The target is a bacterial Ig domain-containing protein from Photobacterium.

Target sequence: MKKSILGIMLGVAAFSGTAMADLKLDVTPQKNGAWVIVEKAGMPQEGVQVSLHGQSYTTAENGRVFVYSTGEAARSVTIKATDNEGNSTSTKAFIPSNRS

Starting binder sequence: SRRMRAKRLIDSHIIKVIQKVSTFPPELVEIVLDFAYKLKRAPLRLSAIRKEVDSFLKKFGKEAKKLPALFREIRSLADSFEKKIKKVLN

Backbone model:
């Protein structure tokens, strides 16, 4: 008789479900690269492709990965993350001089 | 040129090694970064390059004692690199 009040609730959730969970990058620059943490809605994201200088790196279960940046001079670089659902984001990071 | 080809092989090898260690503890990454610095500055002679690779494998092997699968991958990359760089510098 009463089949799916649940179906109605799912329909309401579907309206709400157009909101996107954006990827967030937390970048910690170091000599010759950066540590990157990728999160979505506060949750670390495994398997995210993080790219720098045309090279790709994949995040671990804790959402973390190191990306390499060669060079001696201090430099501004763009780090891009793309998950397997097509969500992407980028941020700029300042990589300190490698010359010590 | 032969010099440029050797430098590209060195850069490619460094990237491959970094990609293998990029999710492991910072201590391993630091050893790889030190290796990258020294390898890029080594004379382009097979003996000098082998010296840097062997020194790296010794240091990395000590730090990666509990990670034998990773160390096997790193040794495999080193063997492949040495075969390629030998052809270029021969």
């Amino acid at each position: 008789m009463k089949k799916s009040i649940l179906g109605i609730m799912l329909g309401v959730a579907a309206f709400s479900g157009t909101a996107m969970a954006d990827l967030k990058l937390d970048v910690t620059p170091q000599k010759n690269g950066a540590w990157v943490i990728v999160e979505k809605a506060g949750m670390p994201q495994e398997g995210v492709q993080v790219s720098l200088h045309g090279q790709s790196y994949t995040t671990a279960e804790n959402g973390r990965v190191f990306v390499y940046s060669t060079g001696e001079a201090a430099r501004s670089v763009t780090i891009k993350a793309t998950d397997n659902e097509g969500n992407s984001t980028s941020t700029k990071a300042f990589i300190p001089s490698n010359r010590s | 040129s032969r010099r440029m080809r050797a430098k590209r092989l060195i850069d490619s090898h460094i990237i491959k090694v970094i990609q293998k260690v990029s999710t492991f503890p910072p201590e391993l990454v630091e050893i790889v970064l030190d290796f990258a610095y020294k390898l890029k500055r080594a004379p382009l002679r097979l003996s000098a390059i082998r010296k840097e690779v062997d020194s790296f494998l010794k240091k990395f092997g000590k730090e990666a004692k509990k990670l034998p699968a990773l160390f096997r991958e790193i040794r495999s990359l080193a063997d492949s690199f040495e075969k390629k760089i030998k052809k270029v510098l021969n």

Every structure described here, and every gain, loss or lack of change, is a computational estimate rather than a measurement.

## Trial 1: L33A

The parent sequence, meaning the best design so far, is at first the starting binder. Its L33, in helix 2, rests against target F66 and Y68. L33A is predicted to be very harmful, and no reliable binding pose emerges. Alanine is probably too short to cover these aromatic rings as leucine does.

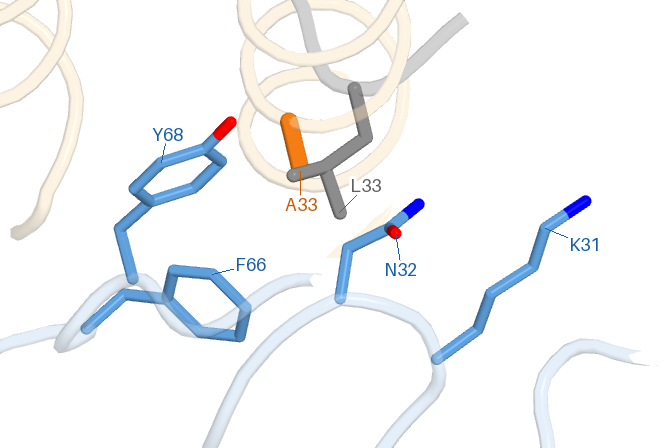
L33A near target K31, N32, F66 and Y68, with the old side chain gray, the new one orange and target residues blue. The close-ups each come from a single predicted structure, whose polar contacts are dashed; the text follows the consensus of the predictions, so the two can differ.

## Trial 2: A36R and R41S

In binder helix 2, A36 grazes target Y68 and R41 forms a salt bridge with target E72. Together, A36R and R41S are predicted to be very harmful, leaving the binder's placement uncertain. Serine cannot supply the charge pair, and arginine may crowd Y68, but the two effects cannot be separated.

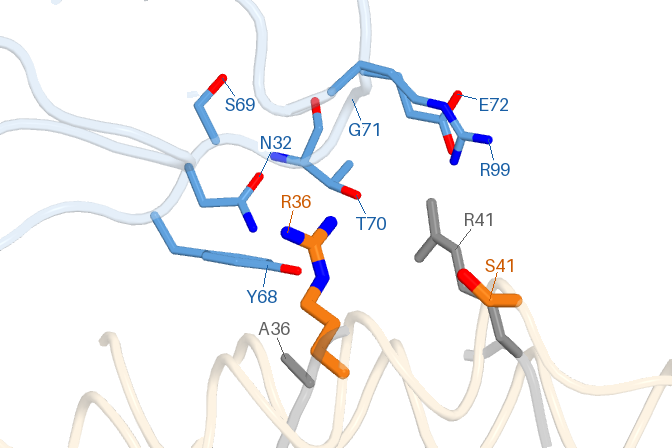
A36R and R41S overlaid on the parent pose, near target Y68, T70 and E72.

## Trial 3: I15D

Binder I15, in helix 1, lies against target Q55 and Y68. The substitution I15D is predicted to be severely harmful. The model gives no dependable complex, perhaps because a carboxylate beside the tyrosine ring would shed water without gaining a compensating partner.

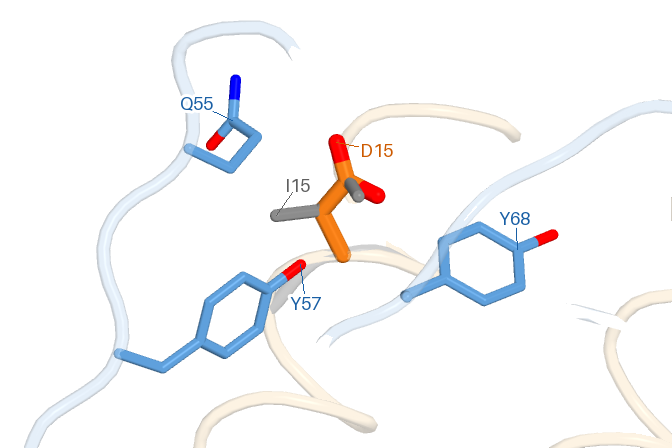
I15D overlaid on the parent pose, near target Q55, Y57 and Y68.

## Trial 4: H13F and I15F

H13F changes a helix 1 residue with no lasting target contact, while I15F replaces the isoleucine against target Q55 and Y68. The pair is predicted to be helpful and enters the parent sequence. Binder F13 stays out of the interface, F15 meets Q55 but not Y68, and L33 picks up target N32. These shifts do not clearly explain the gain, and neither substitution can be credited alone.

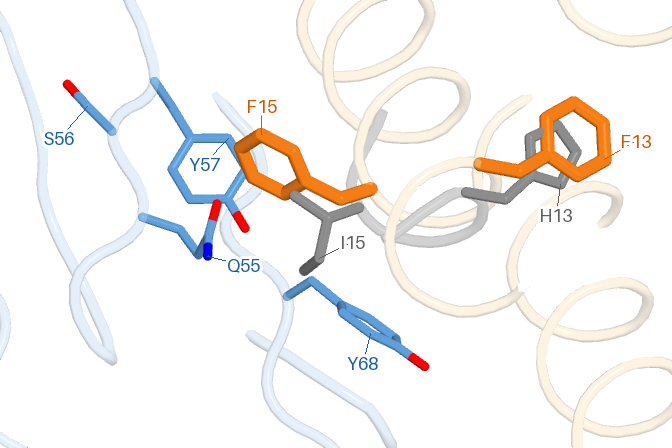
H13F and I15F, shown with target Q55, S56, Y57 and Y68.

## Trial 5: E30R

Binder E30, in helix 2, makes a hydrogen bond to target Q30. Reversing its charge with E30R is predicted to be harmful. The arginine finds no steady partner. Glutamate can accept a hydrogen bond from the glutamine amide and arginine cannot, which may account for the loss.

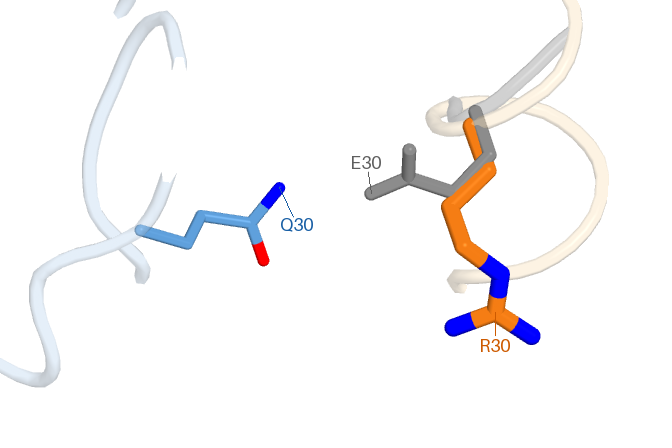
E30R beside target Q30.

## Trial 6: R41A

R41A shortens the binder arginine that pairs with target E72. It is predicted to be very harmful, with no trustworthy pose remaining. Since this substitution comes alone, it suggests that the salt bridge helps position helix 2 in this parent sequence.

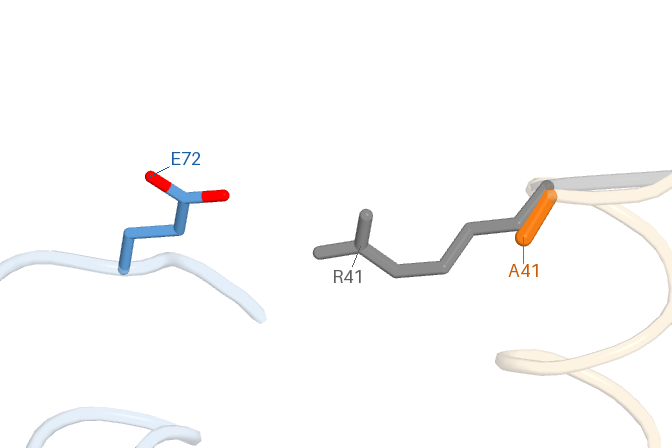
R41A overlaid on the parent pose, near target E72.

## Trial 7: F15T and S22F

In helix 1, binder F15 touches target Q55, while S22 sits against target F66 and shares a backbone-to-backbone hydrogen bond with it. Combining F15T with S22F is predicted to be highly harmful, and the binding mode becomes unclear. Threonine offers less surface and suits helices poorly, while a ring at position 22 could push the backbones apart. Either might be responsible.

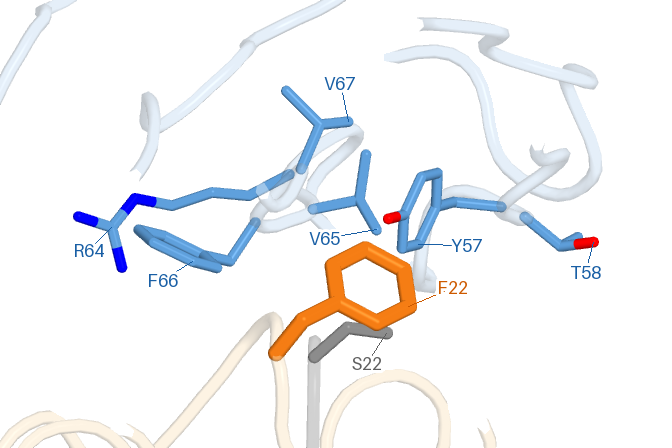
S22F from the double variant overlaid on the parent pose, near target Y57, V65 and F66.

## Trial 8: S22A

S22A removes only the hydroxyl from the binder serine next to target F66. The prediction is that this is very harmful, and the complex is no longer modelled with confidence. Alanine has the same backbone groups, so the backbone hydrogen bond does not explain the result. The hydroxyl may support the local geometry.

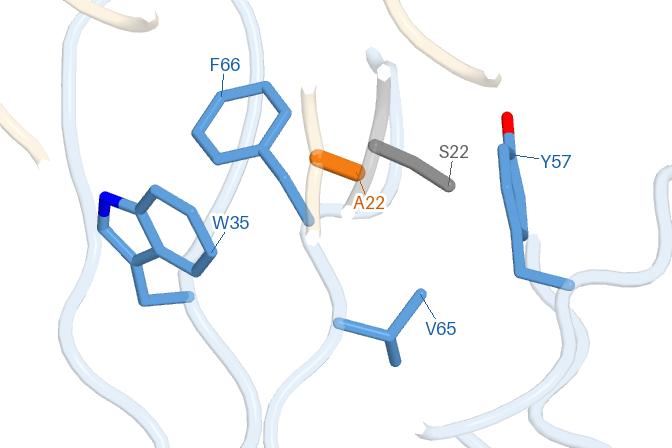
S22A near target W35, Y57, V65 and F66.

## Trial 9: I18T and Y37E

Binder I18, in helix 1, presses on target Y68, and Y37, in helix 2, just reaches target N98. I18T with Y37E is predicted to be severely harmful. No convincing pose is found. Thinner hydrophobic cover over Y68 is a plausible cause, although the new charge at position 37 may contribute.

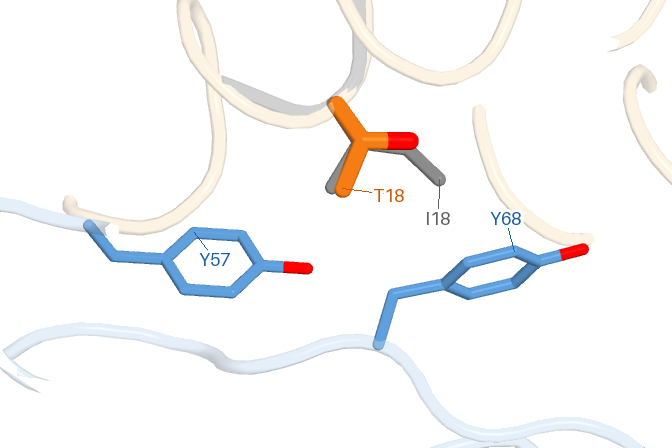
I18T overlaid on the parent pose, near target Y57 and Y68.

## Trial 10: S22F

Here S22F alone replaces the binder serine whose backbone bonds to target F66. It is predicted to be very harmful and yields no reliable complex. This substitution would therefore suffice to explain trial 7, probably because a phenyl ring cannot fit where the chains approach so closely.

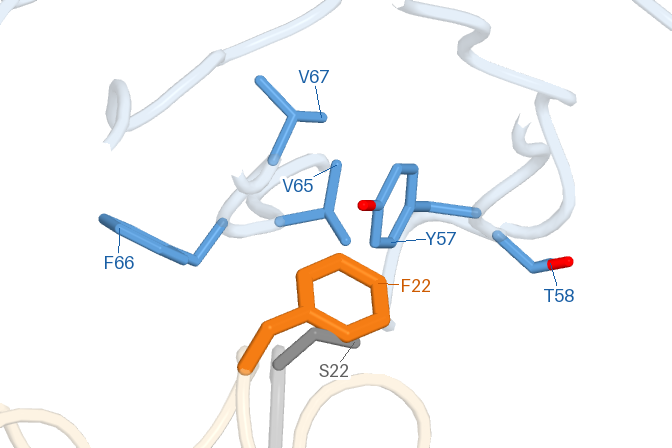
S22F overlaid on the parent pose, near target Y57, T58, V65 and F66.

## Trial 11: F24Q

Binder F24, in the loop between helices 1 and 2, brushes target W35. F24Q is predicted to be helpful and joins the parent sequence. Q24 touches W35 just as lightly, and binder T23 loses its contact with target V65, so the contacts do not explain the gain. A polar side chain may simply suit a loop position that buries little against the target.

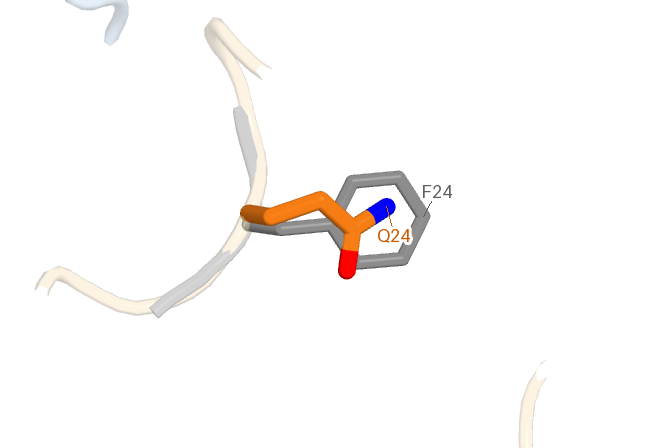
F24Q, with no target residue close enough to be drawn.

## Trial 12: F15I and D34K

Binder F15 now lies against target Q55 and Y57, whereas D34, in helix 2, has no steady target partner. F15I and D34K are together predicted to be helpful, and both pass into the parent sequence. The restored I15 meets target Q55 and Y68, while K34 remains unengaged. Renewed packing on Y68 or the altered charge could be responsible. Because both directions of the exchange at position 15 come with a second substitution, isoleucine and phenylalanine cannot be ranked.

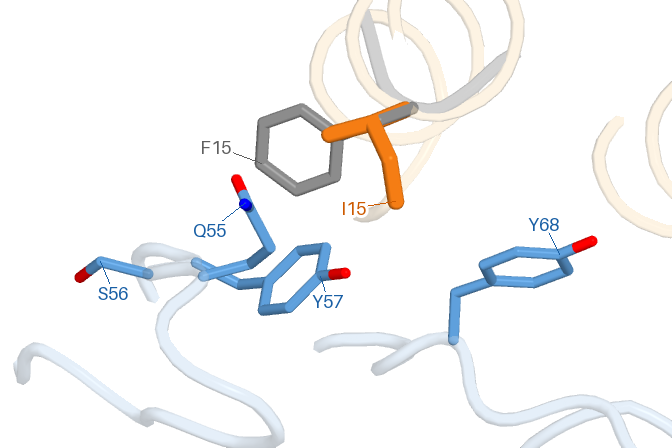
F15I near target Q55, S56, Y57 and Y68.

## Trial 13: P26K and E30R

Early in helix 2, binder P26 rests on target W35, and E30 by now only skims target Q30. P26K with E30R is predicted to be very harmful. K26 still reaches W35, but R30 holds no lasting contact. E30R is unfavorable alone in trial 5, and a flexible lysine may add to the cost by fitting the indole less snugly than proline.

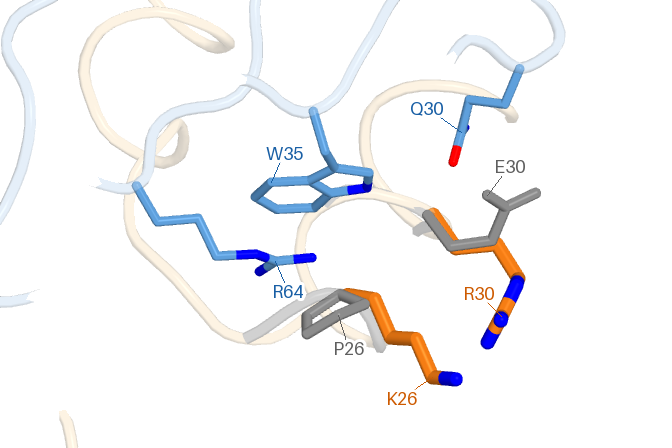
P26K and E30R near target Q30, W35 and R64.

## Trial 14: L33Y and K40Y

In helix 2, binder L33 spans target F66 and Y68, and K40 lightly touches target Y68 and T70. Introducing L33Y and K40Y is predicted to be highly harmful.

New contacts do form. Binder Y33 hydrogen-bonds to target Q30 and lies against it and F66, while binder Y40 meets target T70 and N98. Binder D11 gains packing and a hydrogen bond with target Y68, and binder I18 reaches target Y57. However, binder S22 loses its backbone bond and packing with target F66, and binder T23 leaves target A60. The larger rings appear to shift the binder, trading a close fit for contacts of less value.

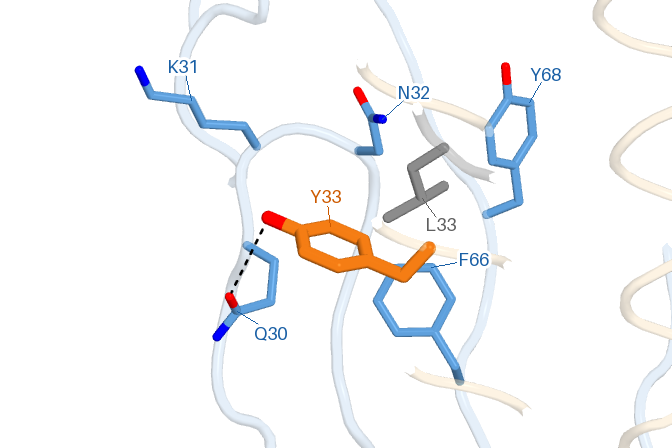
L33Y near target Q30, N32, F66 and Y68.

## Trial 15: I18M and Q24F

Binder I18 contacts target Y68, and loop residue Q24 grazes target W35. The substitutions I18M and Q24F are predicted to be very harmful, leaving the pose in doubt. Q24F undoes the favorable change of trial 11, and methionine may match Y68 less well than branched isoleucine, though its share is unknown.

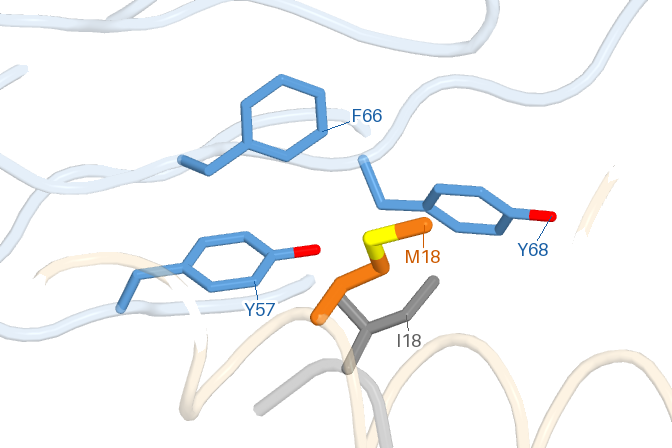
I18M near target Y57, F66 and Y68.

## Trial 16: P26L and K40V

P26L replaces the binder proline on target W35, and K40V replaces the lysine at the fringe of target Y68 and T70. This combination is predicted to be severely harmful, and the binder cannot be placed reliably. Losing proline's rigid ring may disturb the start of helix 2, while valine could weaken the same helix farther along.

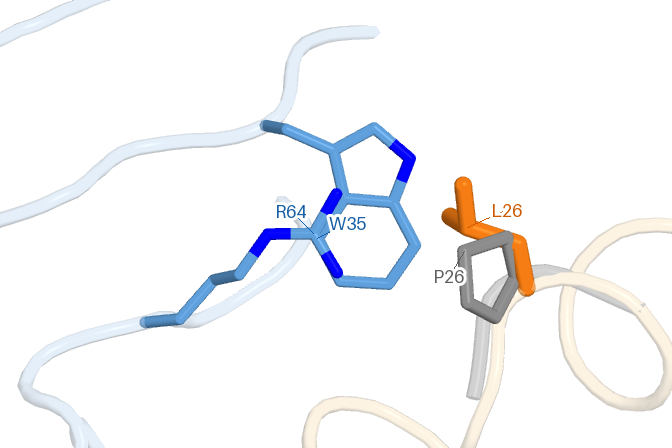
P26L overlaid on the parent pose, near target W35 and R64.

## Trial 17: L33M

L33M puts a hydrophobic side chain of similar size where the binder meets target F66 and Y68. It is predicted to be very harmful. M33 keeps F66 but loses Y68, and binder Y37 no longer rests against target N98. Alongside the alanine and tyrosine variants, this suggests that the site selects leucine's branched shape as well as its hydrophobicity.

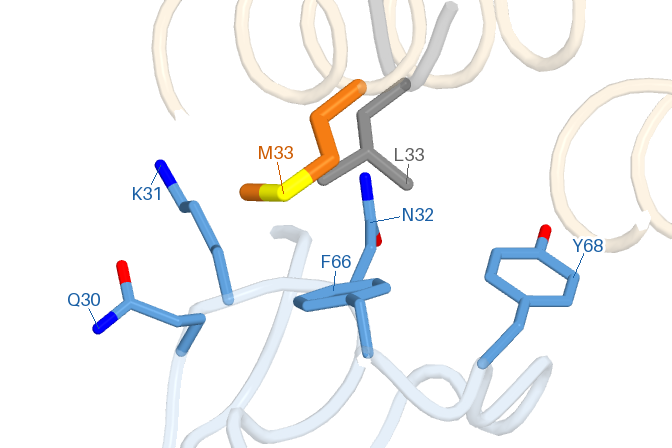
L33M near target Q30, N32, F66 and Y68.

## Trial 18: S22M and P26W

Binder S22 adjoins target F66, and binder P26 adjoins target W35. Enlarging both through S22M and P26W is predicted to be highly harmful, with no credible pose resulting. Crowding is a likely reason, consistent with the other failed replacements of S22, but neither substitution is isolated.

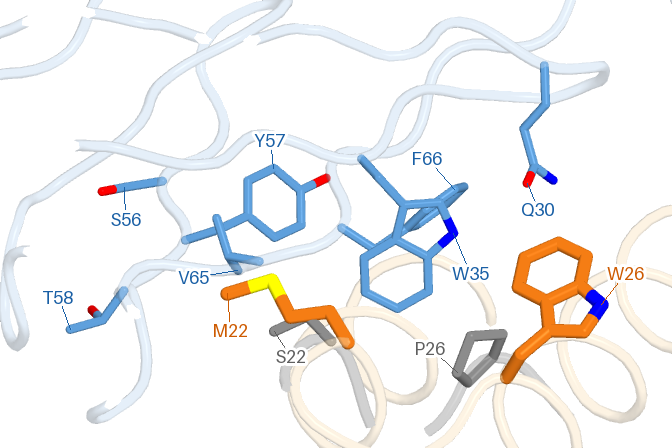
S22M and P26W overlaid on the parent pose, near target W35, Y57, V65 and F66.

## The resulting design

The best design is the parent sequence established in trial 12: SRRMRAKRLIDSFIIKVIQKVSTQPPELVEIVLKFAYKLKRAPLRLSAIRKEVDSFLKKFGKEAKKLPALFREIRSLADSFEKKIKKVLN

It differs from the start by H13F, F24Q and D34K, and is predicted to be far better, with a confidently modelled interface. None of these residues makes a substantial target contact, so the benefit may be indirect, through the binder's conformation or surface charge.

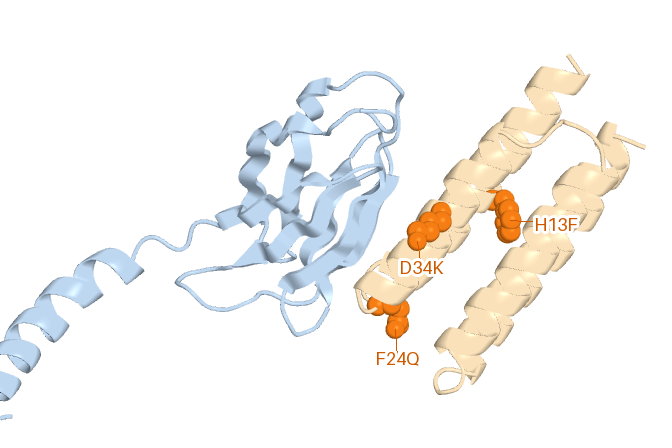
The final complex, with the target pale blue, the binder pale orange and side chains that differ from the start as orange spheres.

## What the target wants

The predictions favor closely fitted hydrophobic cover over the aromatic residues on the target's strands. Binder I14, I15 and I18 gather around target Y68, binder L33 bridges Y68 and F66, binder V29 spans F66 and W35, and binder P26 rests on W35. Leucine is preferred at position 33. Position 15 accommodates isoleucine or phenylalanine, but not aspartate. Support for I18 and P26 comes only from paired substitutions, and I14 and V29 are untested.

Polar contacts complete the modelled fit. Serine is favored at position 22, with its backbone bonded to target F66. Binder Q19 hydrogen-bonds to target Q55 and the S56 backbone, and binder T23 lies against target A60. The predictions also favor keeping binder E30 and R41, although neither is among the final design's main contacts, and prefer glutamine to phenylalanine at position 24.

The changes to avoid are resizing binder residues 22 or 33, placing charge in the hydrophobic patch, and adding contacts at the expense of the backbone bond to target F66. The predicted room for improvement lies at the edge of the interface and beyond it.